The target is a Rho termination factor N-terminal domain-containing protein from Alicyclobacillus sendaiensis: MRIFARQALRFDHPQKAEAPVFVRALDFSDVPDWVAESTMFKWAEEEGTVMRVDSKADEVKAENAAADPELKALRATAKELGIPGYTKMSKEQLTQAIEAAKAS

The starting binder is a nanobody, numbered sequentially along its chain: QVQLQESGGGLVQAGGSLRLSCAKSGRTSSISAMGWFRQAPGKEREFVAAIELKYLYANYADSVKGRFTILRDKGMNTAYLQMNSLEPEDTAVYYCAAGRYYLRYSDGYDFWGQGTQVTVSS

Modelled complex:
Amino acid sequence: MRIFARQALRFDHPQKAEAPVFVRALDFSDVPDWVAESTMFKWAEEEGTVMRVDSKADEVKAENAAADPELKALRATAKELGIPGYTKMSKEQLTQAIEAAKAS
Amino acid sequence: QVQLQESGGGLVQAGGSLRLSCAKSGRTSSISAMGWFRQAPGKEREFVAAIELKYLYANYADSVKGRFTILRDKGMNTAYLQMNSLEPEDTAVYYCAAGRYYLRYSDGYDFWGQGTQVTVSS
């Protein structure tokens, strides 16, 4: 089974019949089919942290999700704080501007 | 106007697992991030994990990376902290936090829960 994970995750077998499976953040992994029966997988799939990659469309969706979610989160915060020019800032510039705005 | 209710704490053996939950209620439409902090006796409160609710970006303290996982529910009303491979050093009161802004490692969150005790025995 091919999956994409937004976070590093550990999947435990429901009956402890297999060794745990580990996957990396923002990456594709080939995992045993029993991973779909794990509590962590069911939970992470429901909330969107993991997805099955069964098609070209799934692959494109996963690649888009891998495209720098930290930057997206920082931009959303900077927008809410009214930081000018936030759409053109790097992650480090955004982090510094956000911390400065919170300190005021 | 925002209330946070933690649950899931307790006593566990070293190497064991716990899952903490934090439900937000009240006027929560402006909440964009939820996180977990902890405080051991005689120590400063420290960052554990945070998640930005829309993009699902999660960040962790180095001491818990690979052992703890922060997730949220589909409705964005509950944050979960899955704690695996627990060690005695993880013993602390765990506090849920929520904010209008995603804050990287900062404890400047706007709203705080009452805390839940996690005790890890040898």
């Amino acid at each position: 089974m091919r999956i994409f994970a937004r976070q590093a995750l550990r999947f435990d077998h429901p009956q402890k019949a297999e060794a745990p499976v580990f996957v990396r953040a923002l990456d594709f992994s080939d995992v045993p089919d029993w991973v779909a029966e794990s509590t962590m997988f069911k939970w992470a799939e429901e909330e969107g942290t993991v997805m099955r990659v069964d098609s070209k469309a799934d692959e494109v969706k996963a690649e888009n999700a891998a495209a720098d979610p930290e930057l997206k989160a920082l931009r959303a915060t900077a927008k809410e704080l009214g930081i000018p020019g936030y759409t053109k800032m790097s992650k480090e510039q955004l982090t510094q501007a956000i911390e400065a705005a919170k300190a005021s | 106007q925002v209330q946070l209710q933690e649950s899931g704490g307790g006593l566990v053996q070293a190497g064991g697992s716990l899952r903490l939950s934090c439900a937000k209620s009240g006027r929560t439409s402006s909440i964009s991030a939820m996180g977990w902090f902890r405080q051991a006796p005689g120590k400063e409160r420290e960052f554990v994990a945070a998640i930005e609710l829309k993009y699902l970006y999660a960040n962790y303290a180095d001491s818990v990376k690979g052992r703890f996982t922060i997730l949220r529910d589909k409705g964005m009303n509950t944050a979960y902290l899955q704690m695996n491979s627990l060690e005695p050093e993880d013993t602390a009161v765990y506090y849920c936090a929520a904010g209008r802004y995603y804050l990287r490692y900062s404890d400047g969150y706007d709203f705080w829960g009452q805390g839940t005790q996690v005790t890890v025995s040898s």

The site is largely helical. The binder's framework meets target Gln7, Met40, Trp43 and Glu47; CDR2 reaches target Arg6, Gly48 and Pro69 to Ala73; and CDR3 lies along target Glu70 to Leu81 and Lys102. Every structure and binding outcome here is a prediction, unsupported by affinity measurements. Each step makes replacements in the best binder so far, called the reference.

## Step 1: Position 107

CDR3's Asp107 has no steady target contact, so what does Asp107Thr do?

It is predicted to be severely damaging, leaving no reliable pose. Contacts cannot explain this; the aspartate may support the loop's shape.

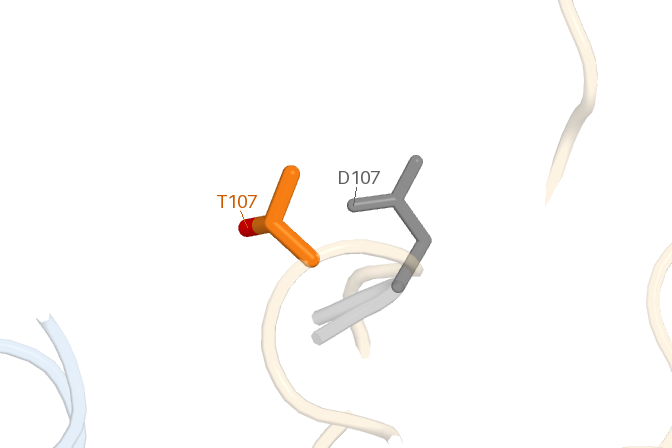
Asp107Thr, with no target residue near enough to draw; close-ups show old side chains gray, new ones orange and target residues blue. Here and below, any dashes link polar atoms that lie close in one sampled model; a bond that most other predictions lack is treated as absent in the text.

## Step 2: Positions 105 and 109

Neither CDR3 tyrosine engages the target consistently. How does Tyr105Thr/Tyr109Phe fare?

It comes out ahead in the prediction and becomes the reference. Thr105 stays clear and Phe109 only grazes target Lys102, leaving the gain unexplained.

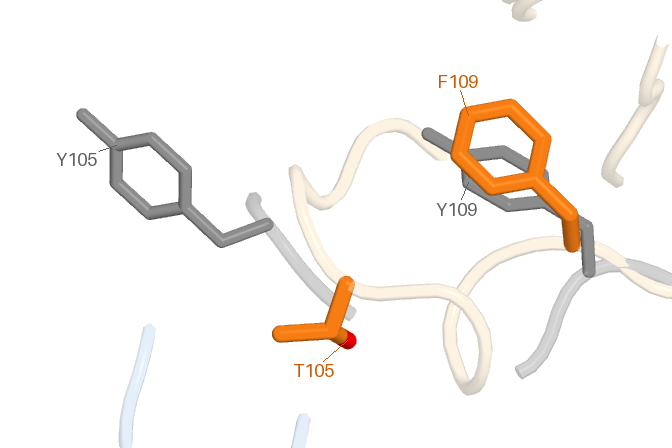
Tyr105Thr/Tyr109Phe, with no target residue in range.

## Step 3: Positions 99 and 103

In CDR3, Gly99 lacks a stable contact, while Leu103 rests on target Ile98 and Glu99. What follows from Gly99Ser/Leu103Ile?

Predicted binding is improved, and both replacements stay. Ser99 finds no partner and Ile103 merely brushes the target. However, binder Tyr102 gains packing on target Ala73 and Leu74 and a hydrogen bond to Glu70, while binder Tyr57 loses one. The loop may sit better.

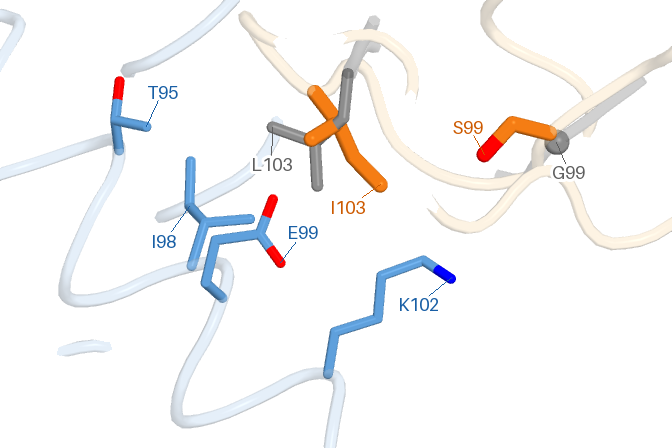
Gly99Ser/Leu103Ile beside target Thr95, Ile98, Glu99 and Lys102.

## Step 4: Positions 52 and 99

CDR2's Glu52 lies against target Ala73, and Ser99 has no regular partner. What about Glu52Tyr/Ser99His?

The calculation strongly disfavors it and finds no dependable pose. Either new ring might crowd its surroundings.

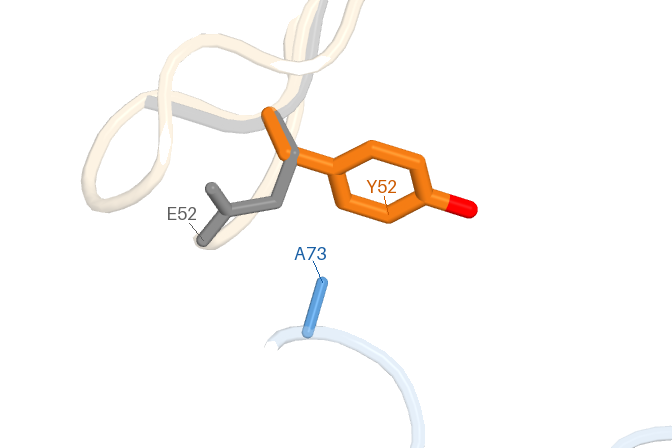
Glu52Tyr, overlaid on the earlier pose, near target Ala73.

## Step 5: Position 108

The backbone of CDR3's Gly108 hydrogen-bonds to target Lys102. What does Gly108Asp change?

Predicted binding is essentially unchanged, so the reference stands. Asp108 only skims the lysine; opposite charges do not guarantee a salt bridge.

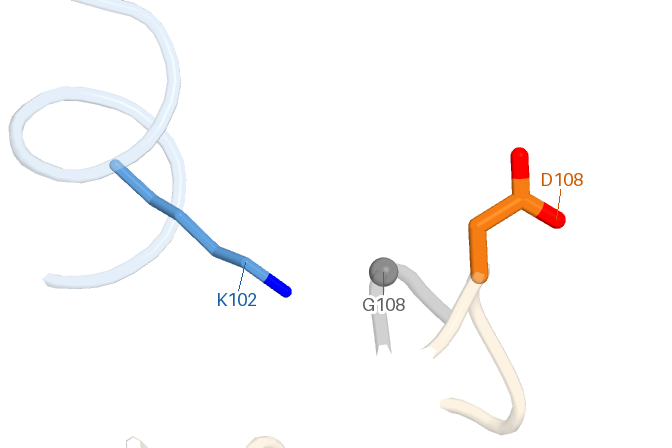
Gly108Asp near target Lys102.

## Step 6: Position 33

CDR1's Ala33 makes no lasting target contact. How does Ala33Gln compare?

It is predicted to be advantageous and is kept. Gln33 also stays off the target, but binder Arg100 gains a salt bridge to target Glu80, and binder Thr105 a hydrogen bond to target Glu99. The benefit is probably indirect.

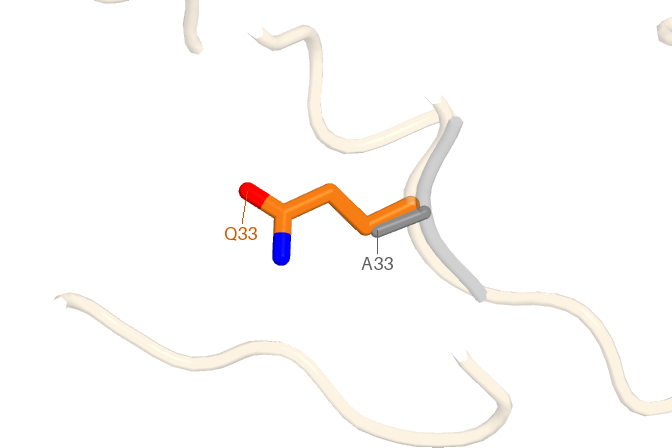
Ala33Gln, with no target residue close enough to show.

## Step 7: Positions 57 and 101

CDR2's Tyr57 covers target Pro69 and Glu70; CDR3's Tyr101 covers target Thr77, Glu80, Leu81 and Lys102. What does Tyr57Asn/Tyr101Ser bring?

It falls far behind in the prediction. The pose shifts, Asn57 hydrogen-bonds to target Asp68, and Ser101 loses contact. Small polar groups probably cannot replace two broad rings.

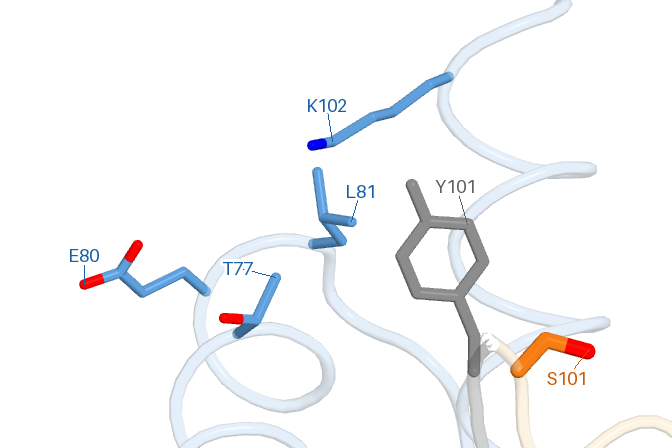
Tyr101Ser with target Thr77, Glu80, Leu81 and Lys102.

## Step 8: Positions 55 and 102

CDR2's Tyr55 packs against target Lys72 and Ala73, its backbone bonding to Arg6. CDR3's Tyr102 contacts target Glu70, Ala73, Leu74 and Thr77. How does Tyr55Lys/Tyr102Asp do?

It is expected to hurt badly, and no credible pose emerges. Besides removing rings, it may put like charges beside target Lys72 and Glu70.

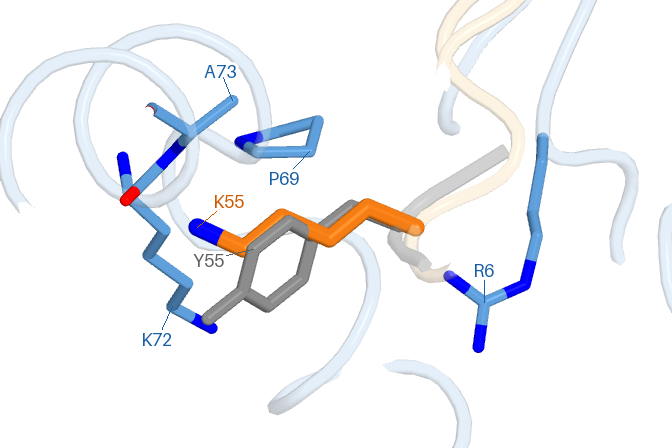
Tyr55Lys, overlaid on the earlier pose, with target Arg6, Pro69, Lys72 and Ala73.

## Step 9: Positions 56 and 100

CDR2's Leu56 sits on target Arg6 and Gly48, and CDR3's Arg100 pairs with target Glu80. What is the effect of Leu56Ala/Arg100Met?

Predicted binding is sharply reduced. Ala56 scarcely reaches Arg6, and Met100 disengages. Lost packing, lost charge or both could be responsible.

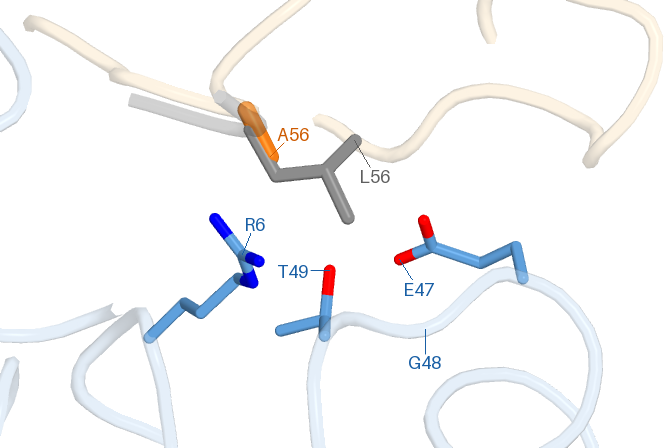
Leu56Ala with target Arg6, Glu47, Gly48 and Thr49.

## Step 10: Positions 103 and 108

Ile103 and the Gly108 backbone both meet target Lys102. Where does Ile103Phe/Gly108Asn land?

It is predicted to be tolerated, without displacing the reference. Phe103 adds packing on target Ile98 and Asn108 hydrogen-bonds to Lys102, but binder Tyr101 leaves that lysine, perhaps offsetting the gain.

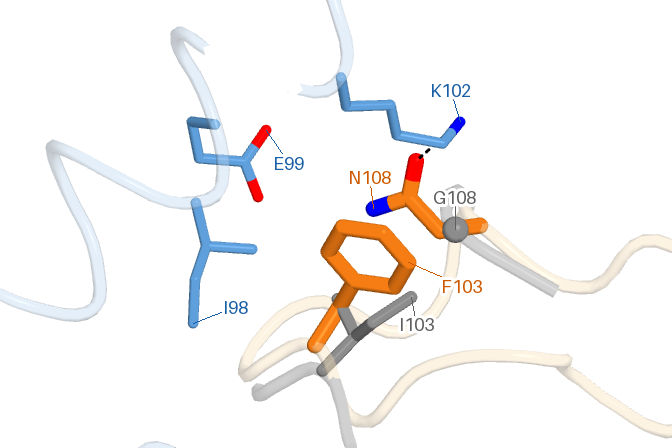
Ile103Phe/Gly108Asn near target Ile98, Glu99 and Lys102.

## Step 11: Positions 57 and 100

Tyr57 rests on target Pro69 and Glu70, while Arg100 bridges to target Glu80. What happens with Tyr57Arg/Arg100Tyr?

The pair is heavily disfavored by the calculation, with no trustworthy pose. Arginine could complement Glu70, but may cover the proline poorly; the lost charge at 100 may also contribute.

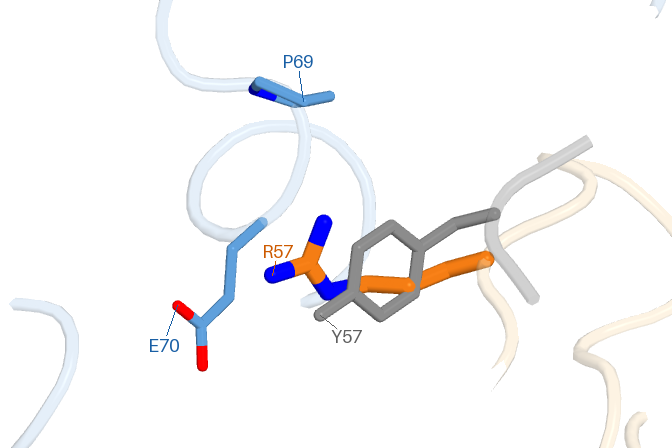
Tyr57Arg beside target Pro69 and Glu70.

## Step 12: Position 56

Leu56 contacts target Arg6 and Gly48. What does Leu56Phe offer?

The prediction is about level, and leucine stays. Phe56 keeps both contacts and adds target Thr49, though binder Tyr55 loses its backbone bond to Arg6. There seems to be room for a ring, without net benefit.

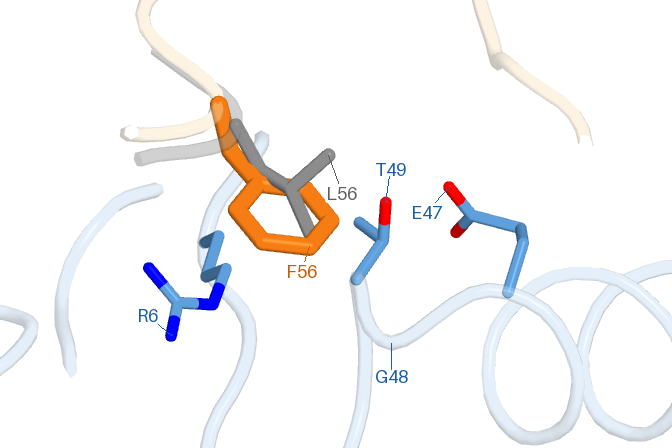
Leu56Phe with target Arg6, Glu47, Gly48 and Thr49.

## Step 13: Position 55

Tyr55 lies on target Lys72 and Ala73 and bonds to Arg6 through its backbone. Does Tyr55Phe matter?

Predicted binding hardly moves, and the reference remains. Phe55 preserves all these contacts, suggesting that the hydroxyl is dispensable.

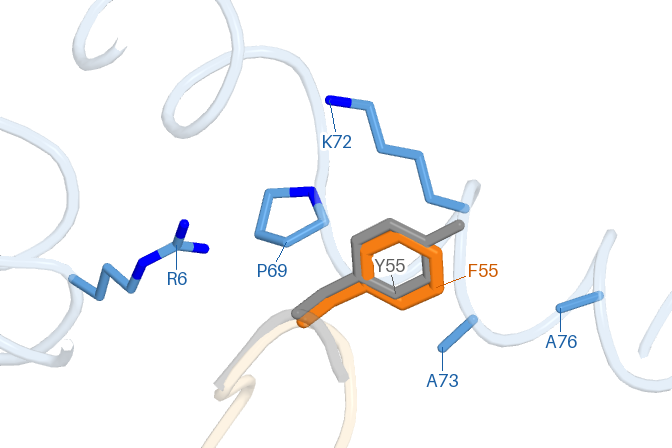
Tyr55Phe among target Arg6, Pro69, Lys72, Ala73 and Ala76.

## Step 14: Positions 56 and 101

Leu56 meets target Arg6 and Gly48; Tyr101 spans target Thr77, Glu80, Leu81 and Lys102. How does Leu56Ile/Tyr101Ser turn out?

It is predicted to be very damaging and yields no convincing pose. Tyr101Ser, shared with step 7, is the likelier cause, though isoleucine's branching could also interfere.

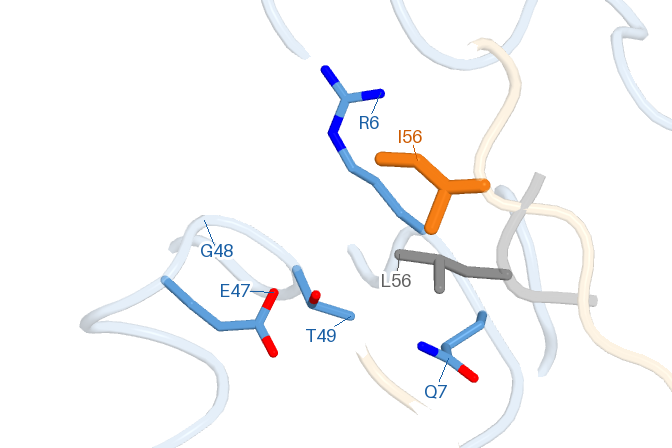
Leu56Ile with target Arg6, Gln7, Glu47, Gly48 and Thr49.

## Step 15: Position 104

CDR3's Arg104 forms a salt bridge with target Glu70 and packs against Leu74 and Thr95. What does Arg104Glu do?

It comes out behind in the prediction. Glu104 places a negative charge near Glu70, probably turning attraction into repulsion.

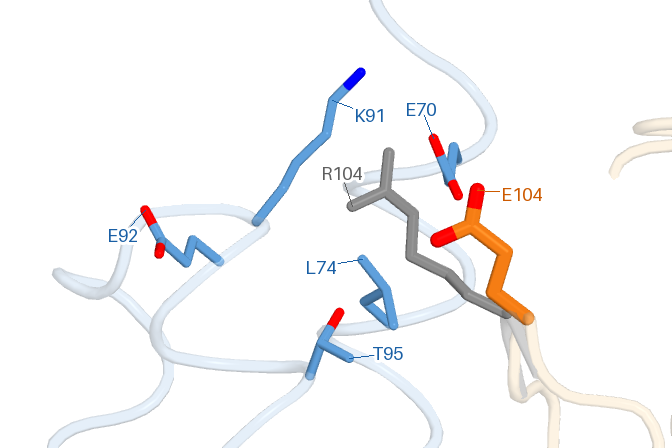
Arg104Glu amid target Glu70, Leu74, Lys91, Glu92 and Thr95.

## Step 16: Position 101

Tyr101 lies across target Thr77, Glu80, Leu81 and Lys102. How does Tyr101Gly fare alone?

Predicted binding drops steeply, with no reliable pose. This isolates the position: its ring probably anchors CDR3, consistent with both serine variants, although glycine may also loosen the loop.

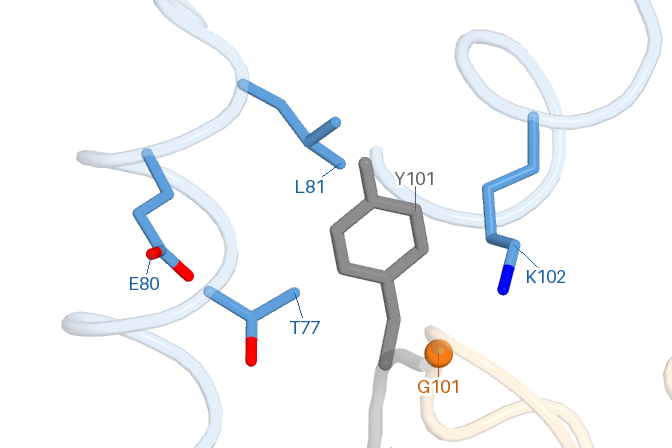
Tyr101Gly with target Thr77, Glu80, Leu81 and Lys102.

## Step 17: Position 58

CDR2's Ala58 touches target Gln7. What comes of Ala58Val?

It is favored by the calculation and joins the reference. Val58 still contacts Gln7, perhaps more snugly, and binder Arg72 gains a backbone hydrogen bond to target Glu47. The bonds that appeared in step 6 vanish, so they seem inessential.

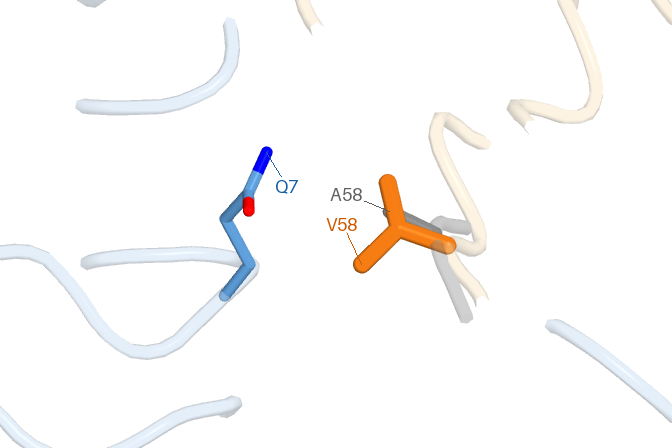
Ala58Val beside target Gln7.

## Step 18: Positions 51 and 108

CDR2's Ile51 grazes target Glu47, and the Gly108 backbone bonds to target Lys102. What about Ile51Asn/Gly108Glu?

The pair is expected to hurt greatly. Asn51 loses contact, Glu108 only brushes Lys102, and binder Arg72 trades its backbone bond to Glu47 for a salt bridge. Since position 108 tolerates aspartate, suspicion falls on losing Ile51, which may support CDR2's fold.

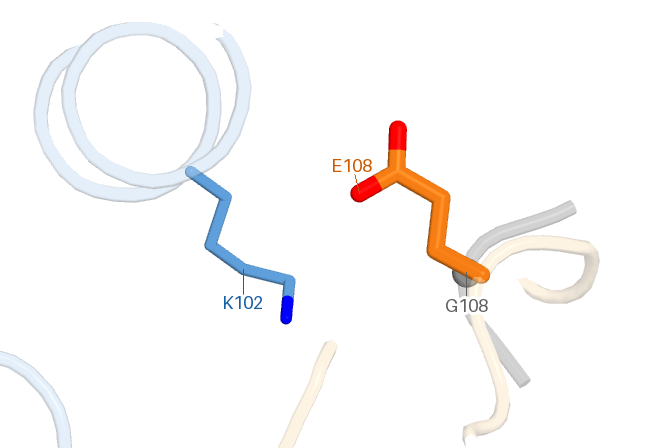
Gly108Glu near target Lys102.

## Step 19: Positions 55 and 103

Tyr55 covers target Pro69, Lys72 and Ala73 and bonds to Arg6; Ile103 rests on target Lys102. How does Tyr55Ser/Ile103Leu compare?

Predicted binding is reduced. Ser55 keeps only the backbone bond, and Leu103 still meets Lys102, though binder Gly108 loses its bond there. The missing ring is the likelier cause, but is not isolated.

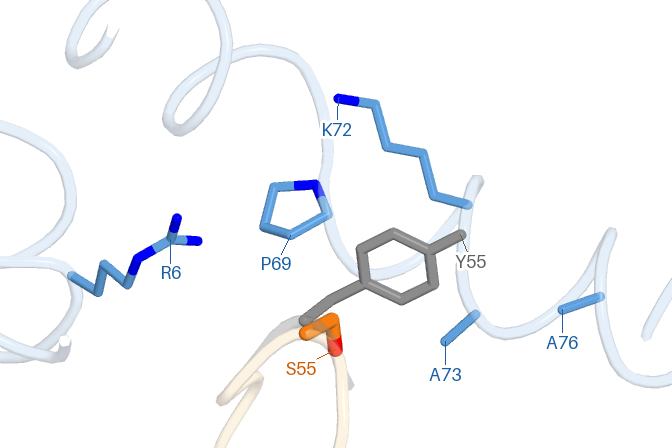
Tyr55Ser with target Arg6, Pro69, Lys72, Ala73 and Ala76.

## The resulting design

The best design, from step 17, carries Ala33Gln/Ala58Val/Gly99Ser/Leu103Ile/Tyr105Thr/Tyr109Phe and is predicted to bind far better than the start, with a confidently modelled interface: QVQLQESGGGLVQAGGSLRLSCAKSGRTSSISQMGWFRQAPGKEREFVAAIELKYLYVNYADSVKGRFTILRDKGMNTAYLQMNSLEPEDTAVYYCAASRYYIRTSDGFDFWGQGTQVTVSS

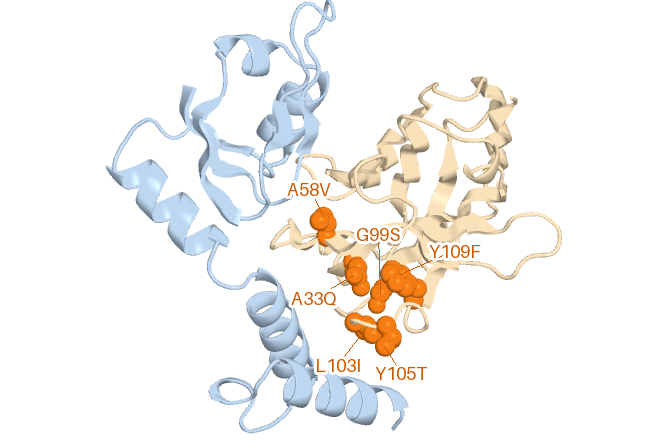
The final complex, with the target pale blue, the binder pale orange and changed side chains as orange spheres.

The predictions favor broad rings against the target's helices, most clearly binder Tyr101 over target Thr77 to Leu81 and Lys102. Tyrosine or phenylalanine suits binder position 55, while the evidence for Tyr57 and Tyr102 comes only from paired replacements. Binder position 104 favors arginine, facing target Glu70 and Glu92.

Nearer the framework, the calculations favor leucine or phenylalanine at binder position 56 and valine at 58, beside target Arg6 and Gln7. Binder Tyr60, Ile70, Leu71 and Arg72 contact target Gln7, Trp43 and Glu47, but remain untested.

The predictions argue against shrinking the anchoring rings, placing an acid at binder position 104, or assuming that residues with little contact, such as binder Asp107, are free to change. They favor modest adjustments around the anchors, judged by the whole interface.